# A nanobody against an actinomycete carrier domain

The target is a carrier domain-containing protein from Actinomycetes, and the sequence shown may be just one domain of it. The site is largely helical, comprising S40, L41, A43, M44, E45, V47, V48, S52, L65, F68 and R69, with F33, L63 and Q64 in loops.

Target: MGTSTENASVEQQLLSFLEERTKTPWTPDRDLFADGGLSSLFAMELVVHLESTYDIMVAGPDLQLTNFRTVNAMVAMVDRLRQAAGE

Starting nanobody: QVQLVEYGGGSVQAGGYLRLSCVASGSVNSSYVMGWYRQAPGKERELVASITGSGRTLYADSVKGRFTISRDNAKNTVYLQMNSLKPEDTAVYYCAAFKLGEIIELYWGQGTQVTVSS

Here is the predicted structure of the unmutated complex.
């Protein structure tokens, strides 16, 4: 529940993480895995980073590329999984 | 399905060495990234090293120059040579296998304890 400190906090955190690790700016709708996108080494890091940073478990139906294709998709998935974990 | 089993954990004194291995079963092949993560009590699981089927590697800064990841695709085995061990390397070490496709695959082993005493 204490996630309202920064209005775009998950989005901004992910954009900052991506820029820091790739040395490239990203936009929330840019495809992470299109031509010249993220390497498989970094993609592994990204999945693990999401689970640890947001205290969520990404498993089963949520382990689909469409949930990781953009920052927008990841924000939506994180928000949904945090809400489900509160149940 | 993929199962991963870690071997080679144990207790050593600071400055010592250990070699971990992880044997993968099932459908693992060169399209999977393999890697080692570790988790110390009260800390988040963190990357140690990862390696692609073609041999490209990534290391955490804290282990560069001390640890070496390697892979034998014919044996479906990934290794972690850990030299110059320090007490802060004490953790449970987990093997992971990762494949990026339309379905993302991420599998974890059960972990092996590494304890480095001063």
């Amino acid at each position: 529940m204490g996630t309202s400190t920064e209005n775009a906090s998950v989005e901004q955190q992910l954009l900052s993480f991506l820029e820091e690790r790739t040395k490239t700016p990203w936009t929330p709708d840019r495809d992470l895995f299109a031509d010249g996108g993220l390497s498989s080494l970094f993609a592994m890091e990204l999945v693990v980073h999401l689970e640890s940073t947001y205290d969520i478990m990404v498993a089963g139906p949520d382990l689909q590329l469409t949930n990781f294709r953009t920052v927008n998709a990841m924000v939506a998935m994180v928000d949904r999984l945090r809400q489900a974990a509160g149940e | 399905q993929v199962q991963l089993v870690e071997y080679g954990g144990g207790s050593v004194q600071a400055g010592g060495y250990l070699r971990l291995s992880c044997v993968a079963s099932g459908s693992v092949n060169s399209s999977y990234v393999m890697g080692w993560y570790r988790q110390a009590p009260g800390k988040e699981r963190e990357l140690v090293a990862s390696i692609t089927g073609s041999g490209r590697t990534l290391y955490a800064d804290s282990v560069k120059g001390r640890f070496t990841i390697s892979r034998d695709n014919a044996k479906n085995t990934v290794y972690l040579q850990m030299n110059s061990l320090k007490p802060e390397d004490t953790a449970v070490y987990y093997c992971a296998a990762f494949k990026l496709g339309e379905i993302i695959e991420l599998y974890w082993g059960q972990g092996t304890q590494v304890t480095v005493s001063s």

None of these binders has been made or assayed, so every structure and binding effect is computed. Residues are numbered sequentially along each chain, not by an antibody scheme. Each trial modifies the template, the best design so far, and is compared with it. All substitutions are in the binder, and CDR1, CDR2 and CDR3 are its variable loops.

## CDR3 and the neighbouring loops

Trial 1. What do N29->S in CDR1 and L106->F in CDR3 do together?

Prediction: The pair is predicted to strengthen binding. Binder L106 only grazes target M44, V47 and V48, whereas F106 packs against all three. Position 29 has no steady contact before or after. The larger ring plausibly fills space over this hydrophobic patch, though neither substitution is tried alone. Both enter the template.

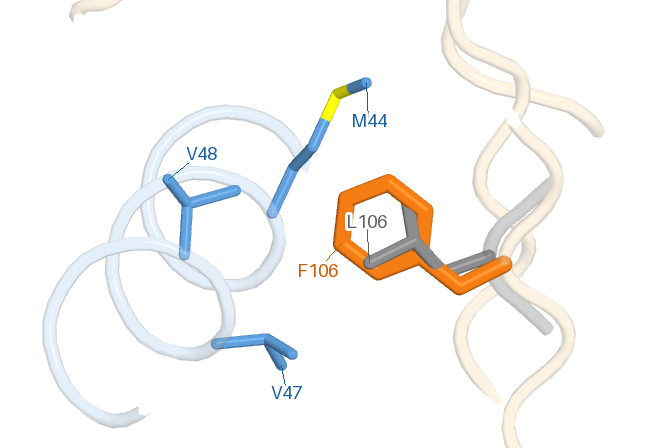
L106->F beside target M44, V47 and V48, with the old side chain gray, the new one orange and target residues blue. Throughout, dashed lines are the polar contacts of just the one model drawn; a bond that most other predictions lack is treated as absent in the text.

Trial 2. How does the template respond to L100->F and E102->D, both in CDR3?

Prediction: Predicted binding is much weaker, and no reliable pose emerges. In the template, L100 rests on target F33, S40 and A43, while E102 forms a backbone-to-backbone hydrogen bond with target L65. Aspartate keeps both the charge and the backbone groups, so these contacts offer no clear explanation.

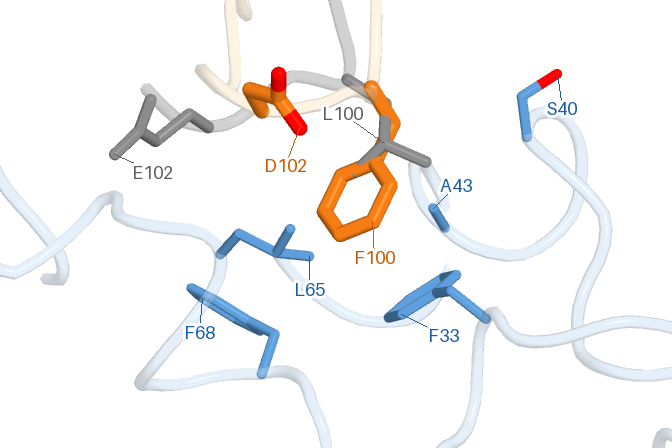
L100->F and E102->D with target F33, S40, A43, L65 and F68.

Trial 3. What follows from I51->T in CDR2 with F106->Y?

Prediction: These substitutions are predicted to weaken binding sharply, leaving the placement uncertain. Binder I51 makes only glancing contact with target L41, but F106 covers target M44, V47 and V48. Tyrosine's hydroxyl may be costly to bury there, or threonine may disturb CDR2.

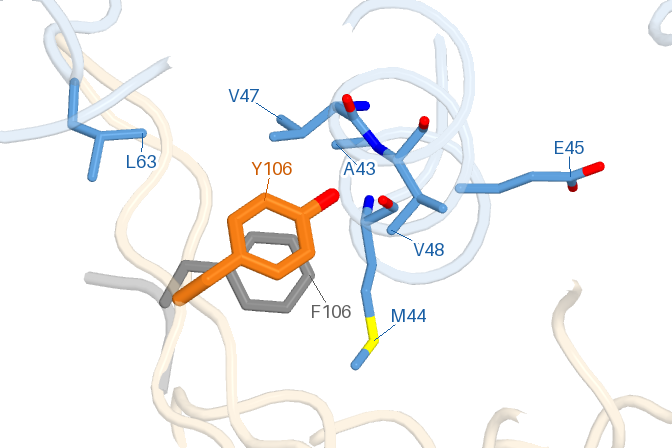
F106->Y overlaid on the template's pose, near target M44, V47 and V48.

Trial 4. What happens when L58->V in CDR2 accompanies L100->F?

Prediction: Predicted binding is far weaker, with no dependable model of the complex. Binder L58 lies against target L41, which a shorter valine might not reach. L100->F again alters the contact with target F33, S40 and A43, but both of its appearances so far involve a second substitution, so its own effect is unknown.

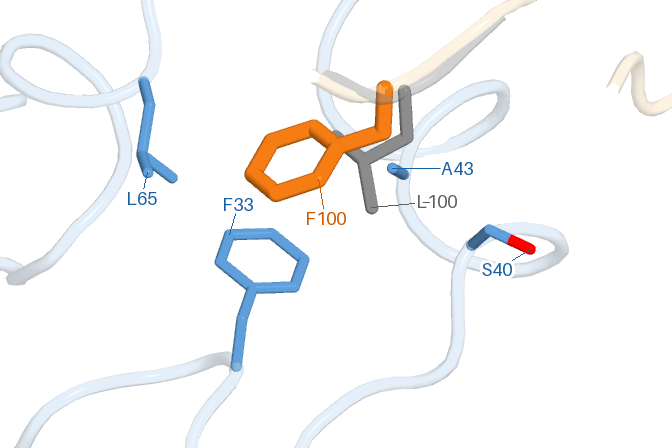
L100->F with target F33, S40, A43 and L65.

Trial 5. What is the effect of I104->T and F106->D in CDR3?

Prediction: The pair is predicted to weaken binding greatly, and no convincing pose is found. Binder I104 packs against target L63, Q64, L65 and F68, and its backbone hydrogen-bonds to L63. Threonine offers less nonpolar surface there, while aspartate would put a charge against target M44, V47 and V48. Either could be responsible.

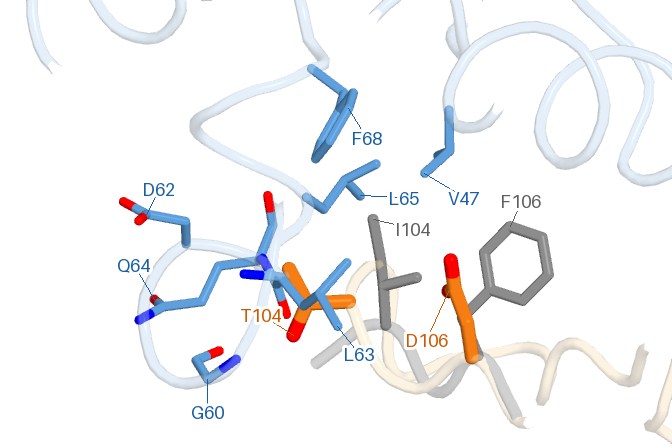
I104->T and F106->D overlaid on the template's pose, near target V47, L63, Q64, L65 and F68.

## Around target residues 40 to 44

Trial 6. How do L58->Y in CDR2 and F98->L in CDR3 fare?

Prediction: Much weaker binding is predicted, without a settled pose. Binder F98 sits on target A43 and M44, and leucine may cover them less fully. Tyrosine also changes the shape that position 58 presents to target L41. The two effects cannot be separated.

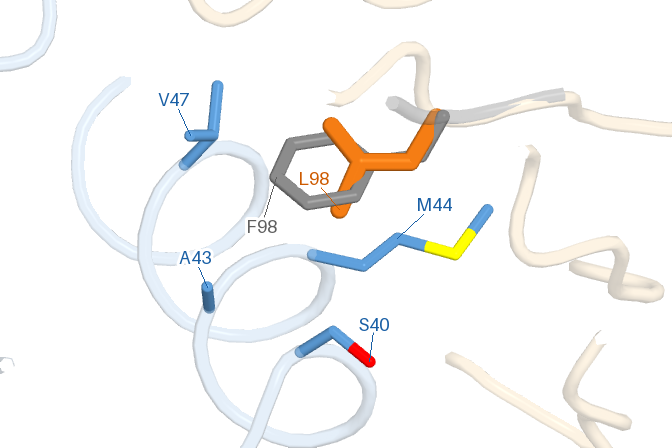
F98->L overlaid on the template's pose, near target S40, A43, M44 and V47.

Trial 7. What comes of combining L58->V with G101->F in CDR3?

Prediction: Predicted binding is again far weaker, and the nanobody cannot be placed reliably. Binder G101 only brushes target L65, but glycine permits backbone shapes that phenylalanine disfavors. Alternatively, valine may loosen the contact with target L41. All three variants at position 58 fare poorly, though each carries another substitution.

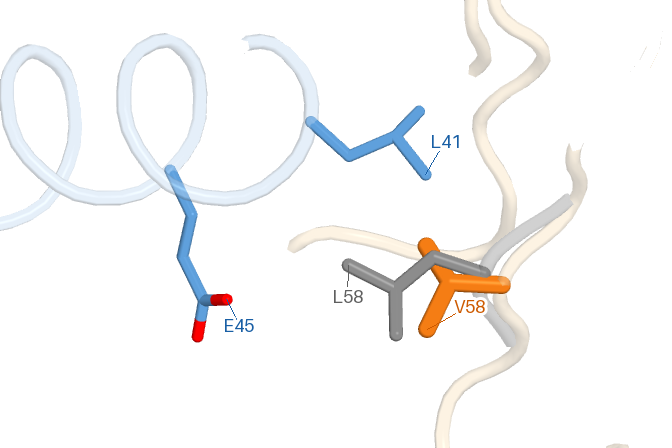
L58->V overlaid on the template's pose, near target L41 and E45.

Trial 8. What do V33->W in CDR1 and L100->Q do?

Prediction: They are predicted to weaken binding severely, leaving no trustworthy pose. Binder V33 nestles against target S40, L41 and M44, where tryptophan may be too bulky. Glutamine would bring a polar amide to the largely nonpolar surface at target F33 and A43.

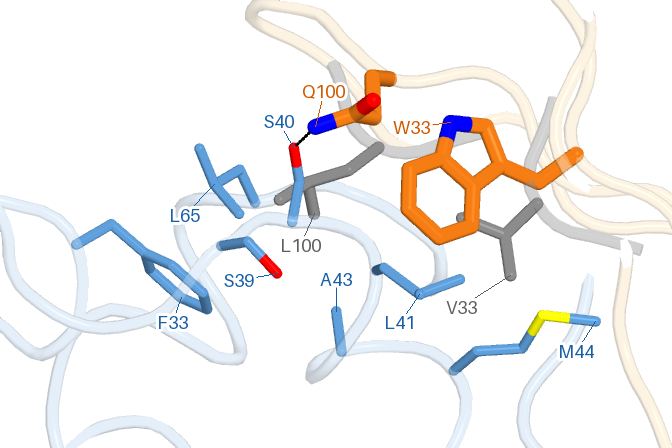
L100->Q and V33->W with target F33, S40, L41, A43, M44 and L65.

## The patch at target L63 to F68

Trial 9. What does I104->F do on its own?

Prediction: On this template, predicted binding is much weaker and the pose is unresolved. The loss belongs to this one substitution, which replaces the isoleucine lying against target L63, Q64, L65 and F68. Phenylalanine is also hydrophobic and can make the same backbone bond, so the contacts do not reveal the cause.

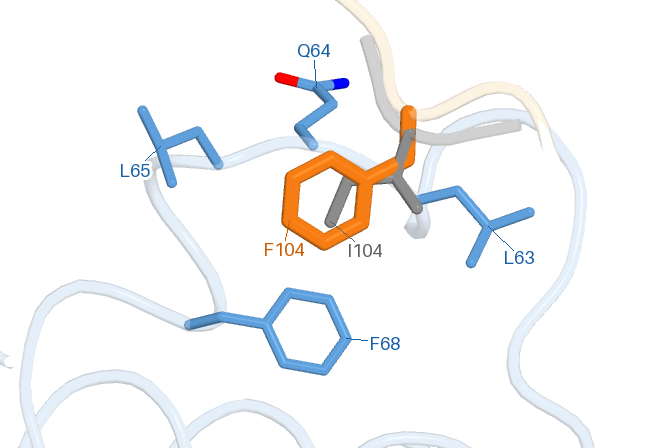
I104->F with target L63, Q64, L65 and F68.

## Target L41 and its surroundings

Trial 10. How does binding respond to T52->V and R56->F in CDR2?

Prediction: Predicted binding is essentially unchanged. Binder V52 packs against target L41 as threonine did, and F56 settles onto L41 where arginine scarcely reached, but binder L58 loses that contact. In the binder's framework, Y37 gains a hydrogen bond to target E45, and both Y37 and L47 pack against it. These shifts bring no net advantage, so the template stays as it is.

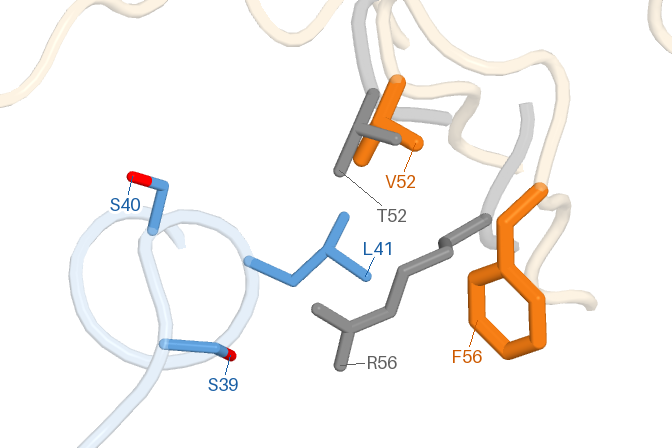
T52->V and R56->F with target S39, S40 and L41.

Trial 11. What results from V33->P and G35->S in CDR1?

Prediction: The pair is predicted to weaken binding markedly, and no firm pose remains. Proline constrains the backbone where binder V33 meets target S40, L41 and M44. Serine adds a side chain where binder G35 lightly touches target M44. Either might upset a close fit.

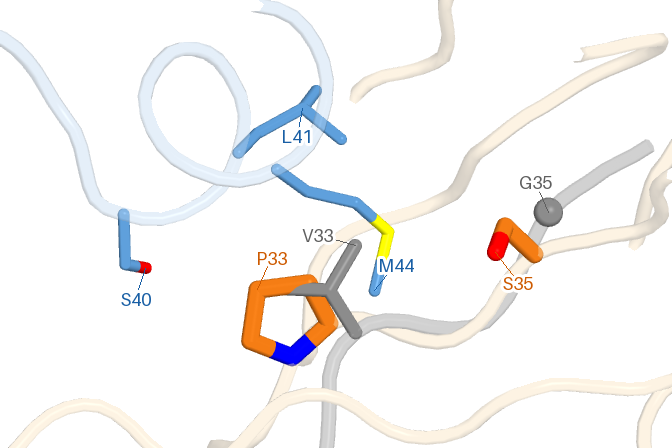
V33->P and G35->S with target S40, L41 and M44.

Trial 12. What happens when T52->D is paired with L100->F?

Prediction: Predicted binding is stronger, and both substitutions join the template. Binder D52 still packs against target L41, while binder L58 loses that contact. F100 keeps target F33 and A43 and trades S40 for L65, a reasonable partner for an aromatic ring. Since L100->F also appears in the much weaker variants of trials 2 and 4, its value may depend on the accompanying substitution. Neither change can claim the gain alone, and the contacts do not explain why aspartate would help.

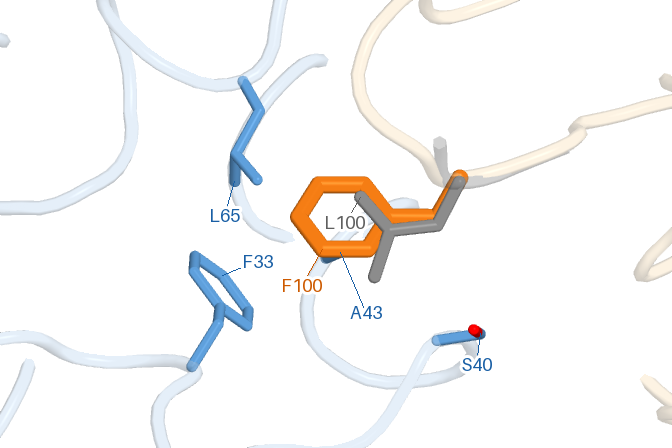
L100->F with target F33, S40, A43 and L65.

## CDR3 together with position 52

Trial 13. What does I104->F do on the template carrying D52 and F100?

Prediction: Here it is predicted to strengthen binding, and it is carried forward. Binder I104 contacts target L63, Q64 and F68. F104 gives up Q64, adds V47 and L65, and retains the backbone bond to L63. Binder F100 also gains target S40, while binder F98 loses target V47. The ring appears to bridge hydrophobic patches. The only sequence differences from trial 9 are D52 and F100, so the benefit seems to need one or both.

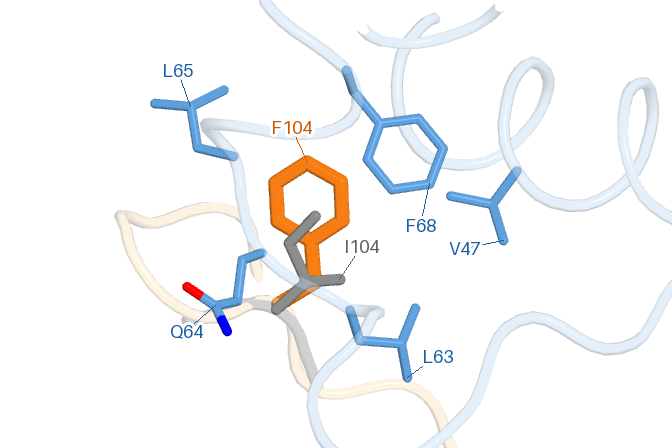
I104->F with target V47, L63, Q64, L65 and F68.

Trial 14. What is the outcome of D52->T with F104->T?

Prediction: Predicted binding is far weaker, with no credible pose. Threonine at 52, beside target L41, is compatible with earlier templates, although those have L100. Threonine at 104 is probably too small and polar to span target V47, L63, L65 and F68. That reading fits trial 5, but neither trial isolates it.

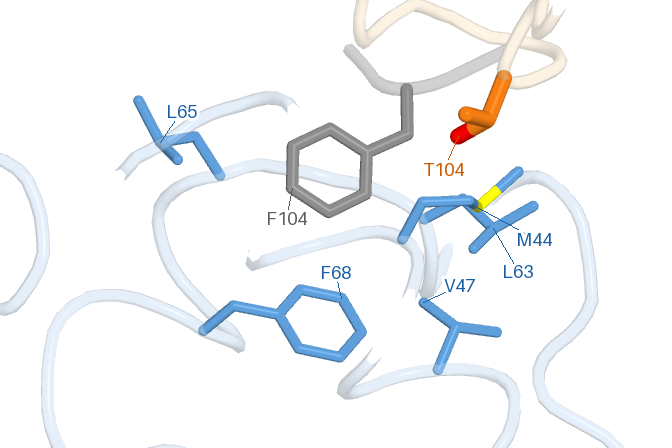
F104->T with target M44, V47, L63, L65 and F68.

Trial 15. How does D52->T fare alongside F106->D?

Prediction: The combination is predicted to weaken binding substantially, and the complex cannot be modelled with confidence. As in trial 5, a carboxylate replaces the ring covering target M44, V47 and V48, where shedding water would probably be costly. The reversion beside target L41 may also contribute.

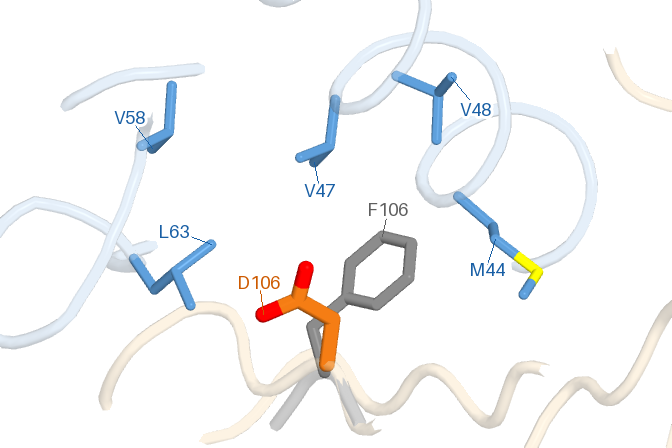
F106->D overlaid on the template's pose, near target M44, V47 and V48.

Trial 16. What do D52->I and I103->K in CDR3 do together?

Prediction: Far weaker binding is predicted, and the pose is in doubt. Binder D52 lies against target L41, which would seem to suit isoleucine, and binder I103 only skims target L63 and Q64. These contacts do not account for the loss.

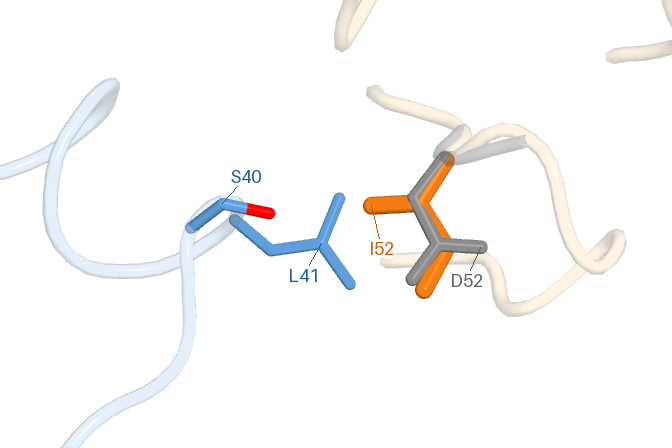
D52->I overlaid on the template's pose, near target S40 and L41.

## What the target wants from a binder

The best design comes from trial 13 and carries N29->S, T52->D, L100->F, I104->F and L106->F. Its predicted binding is much stronger than that of the starting nanobody, and its interface is modelled with confidence.

Final nanobody: QVQLVEYGGGSVQAGGYLRLSCVASGSVSSSYVMGWYRQAPGKERELVASIDGSGRTLYADSVKGRFTISRDNAKNTVYLQMNSLKPEDTAVYYCAAFKFGEIFEFYWGQGTQVTVSS

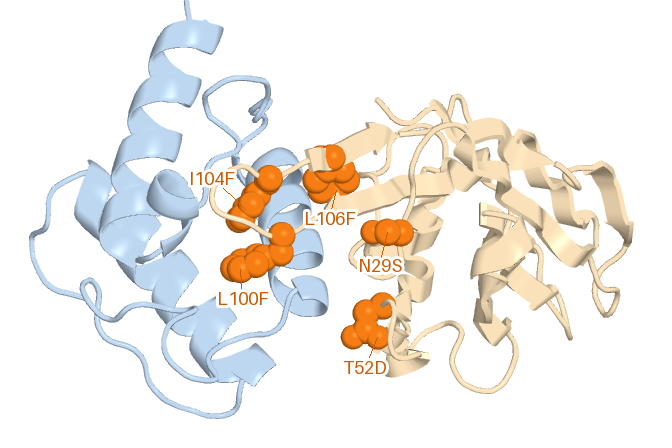
The whole final complex, with the target pale blue, the binder pale orange and the side chains that differ from the start as orange spheres.

The predictions favor a CDR3 that covers the target's hydrophobic surface with phenylalanines. Binder F98 lies on target A43 and M44, and F100 on target F33, S40, A43 and L65. Binder F104 spans target V47, L63, L65 and F68, and F106 covers target M44, V47 and V48. Backbone hydrogen bonds from binder E102 and F104 to target L65 and L63, respectively, align the loop. E102 also forms a salt bridge with target R69.

Outside CDR3, the favored design keeps a compact V33 against target S40, L41 and M44, and has D52 beside target L41. In the binder's framework, Y37 meets target M44 and V48, W108 meets target V48, and E44 meets target S52.

The predictions disfavor variants with polar or charged side chains at binder positions 100, 104 or 106, tryptophan or proline at 33, or replacements for L58, though all of that evidence comes from paired substitutions. They also favor judging each ring in context, since F104 improves the design only once D52 and F100 are present.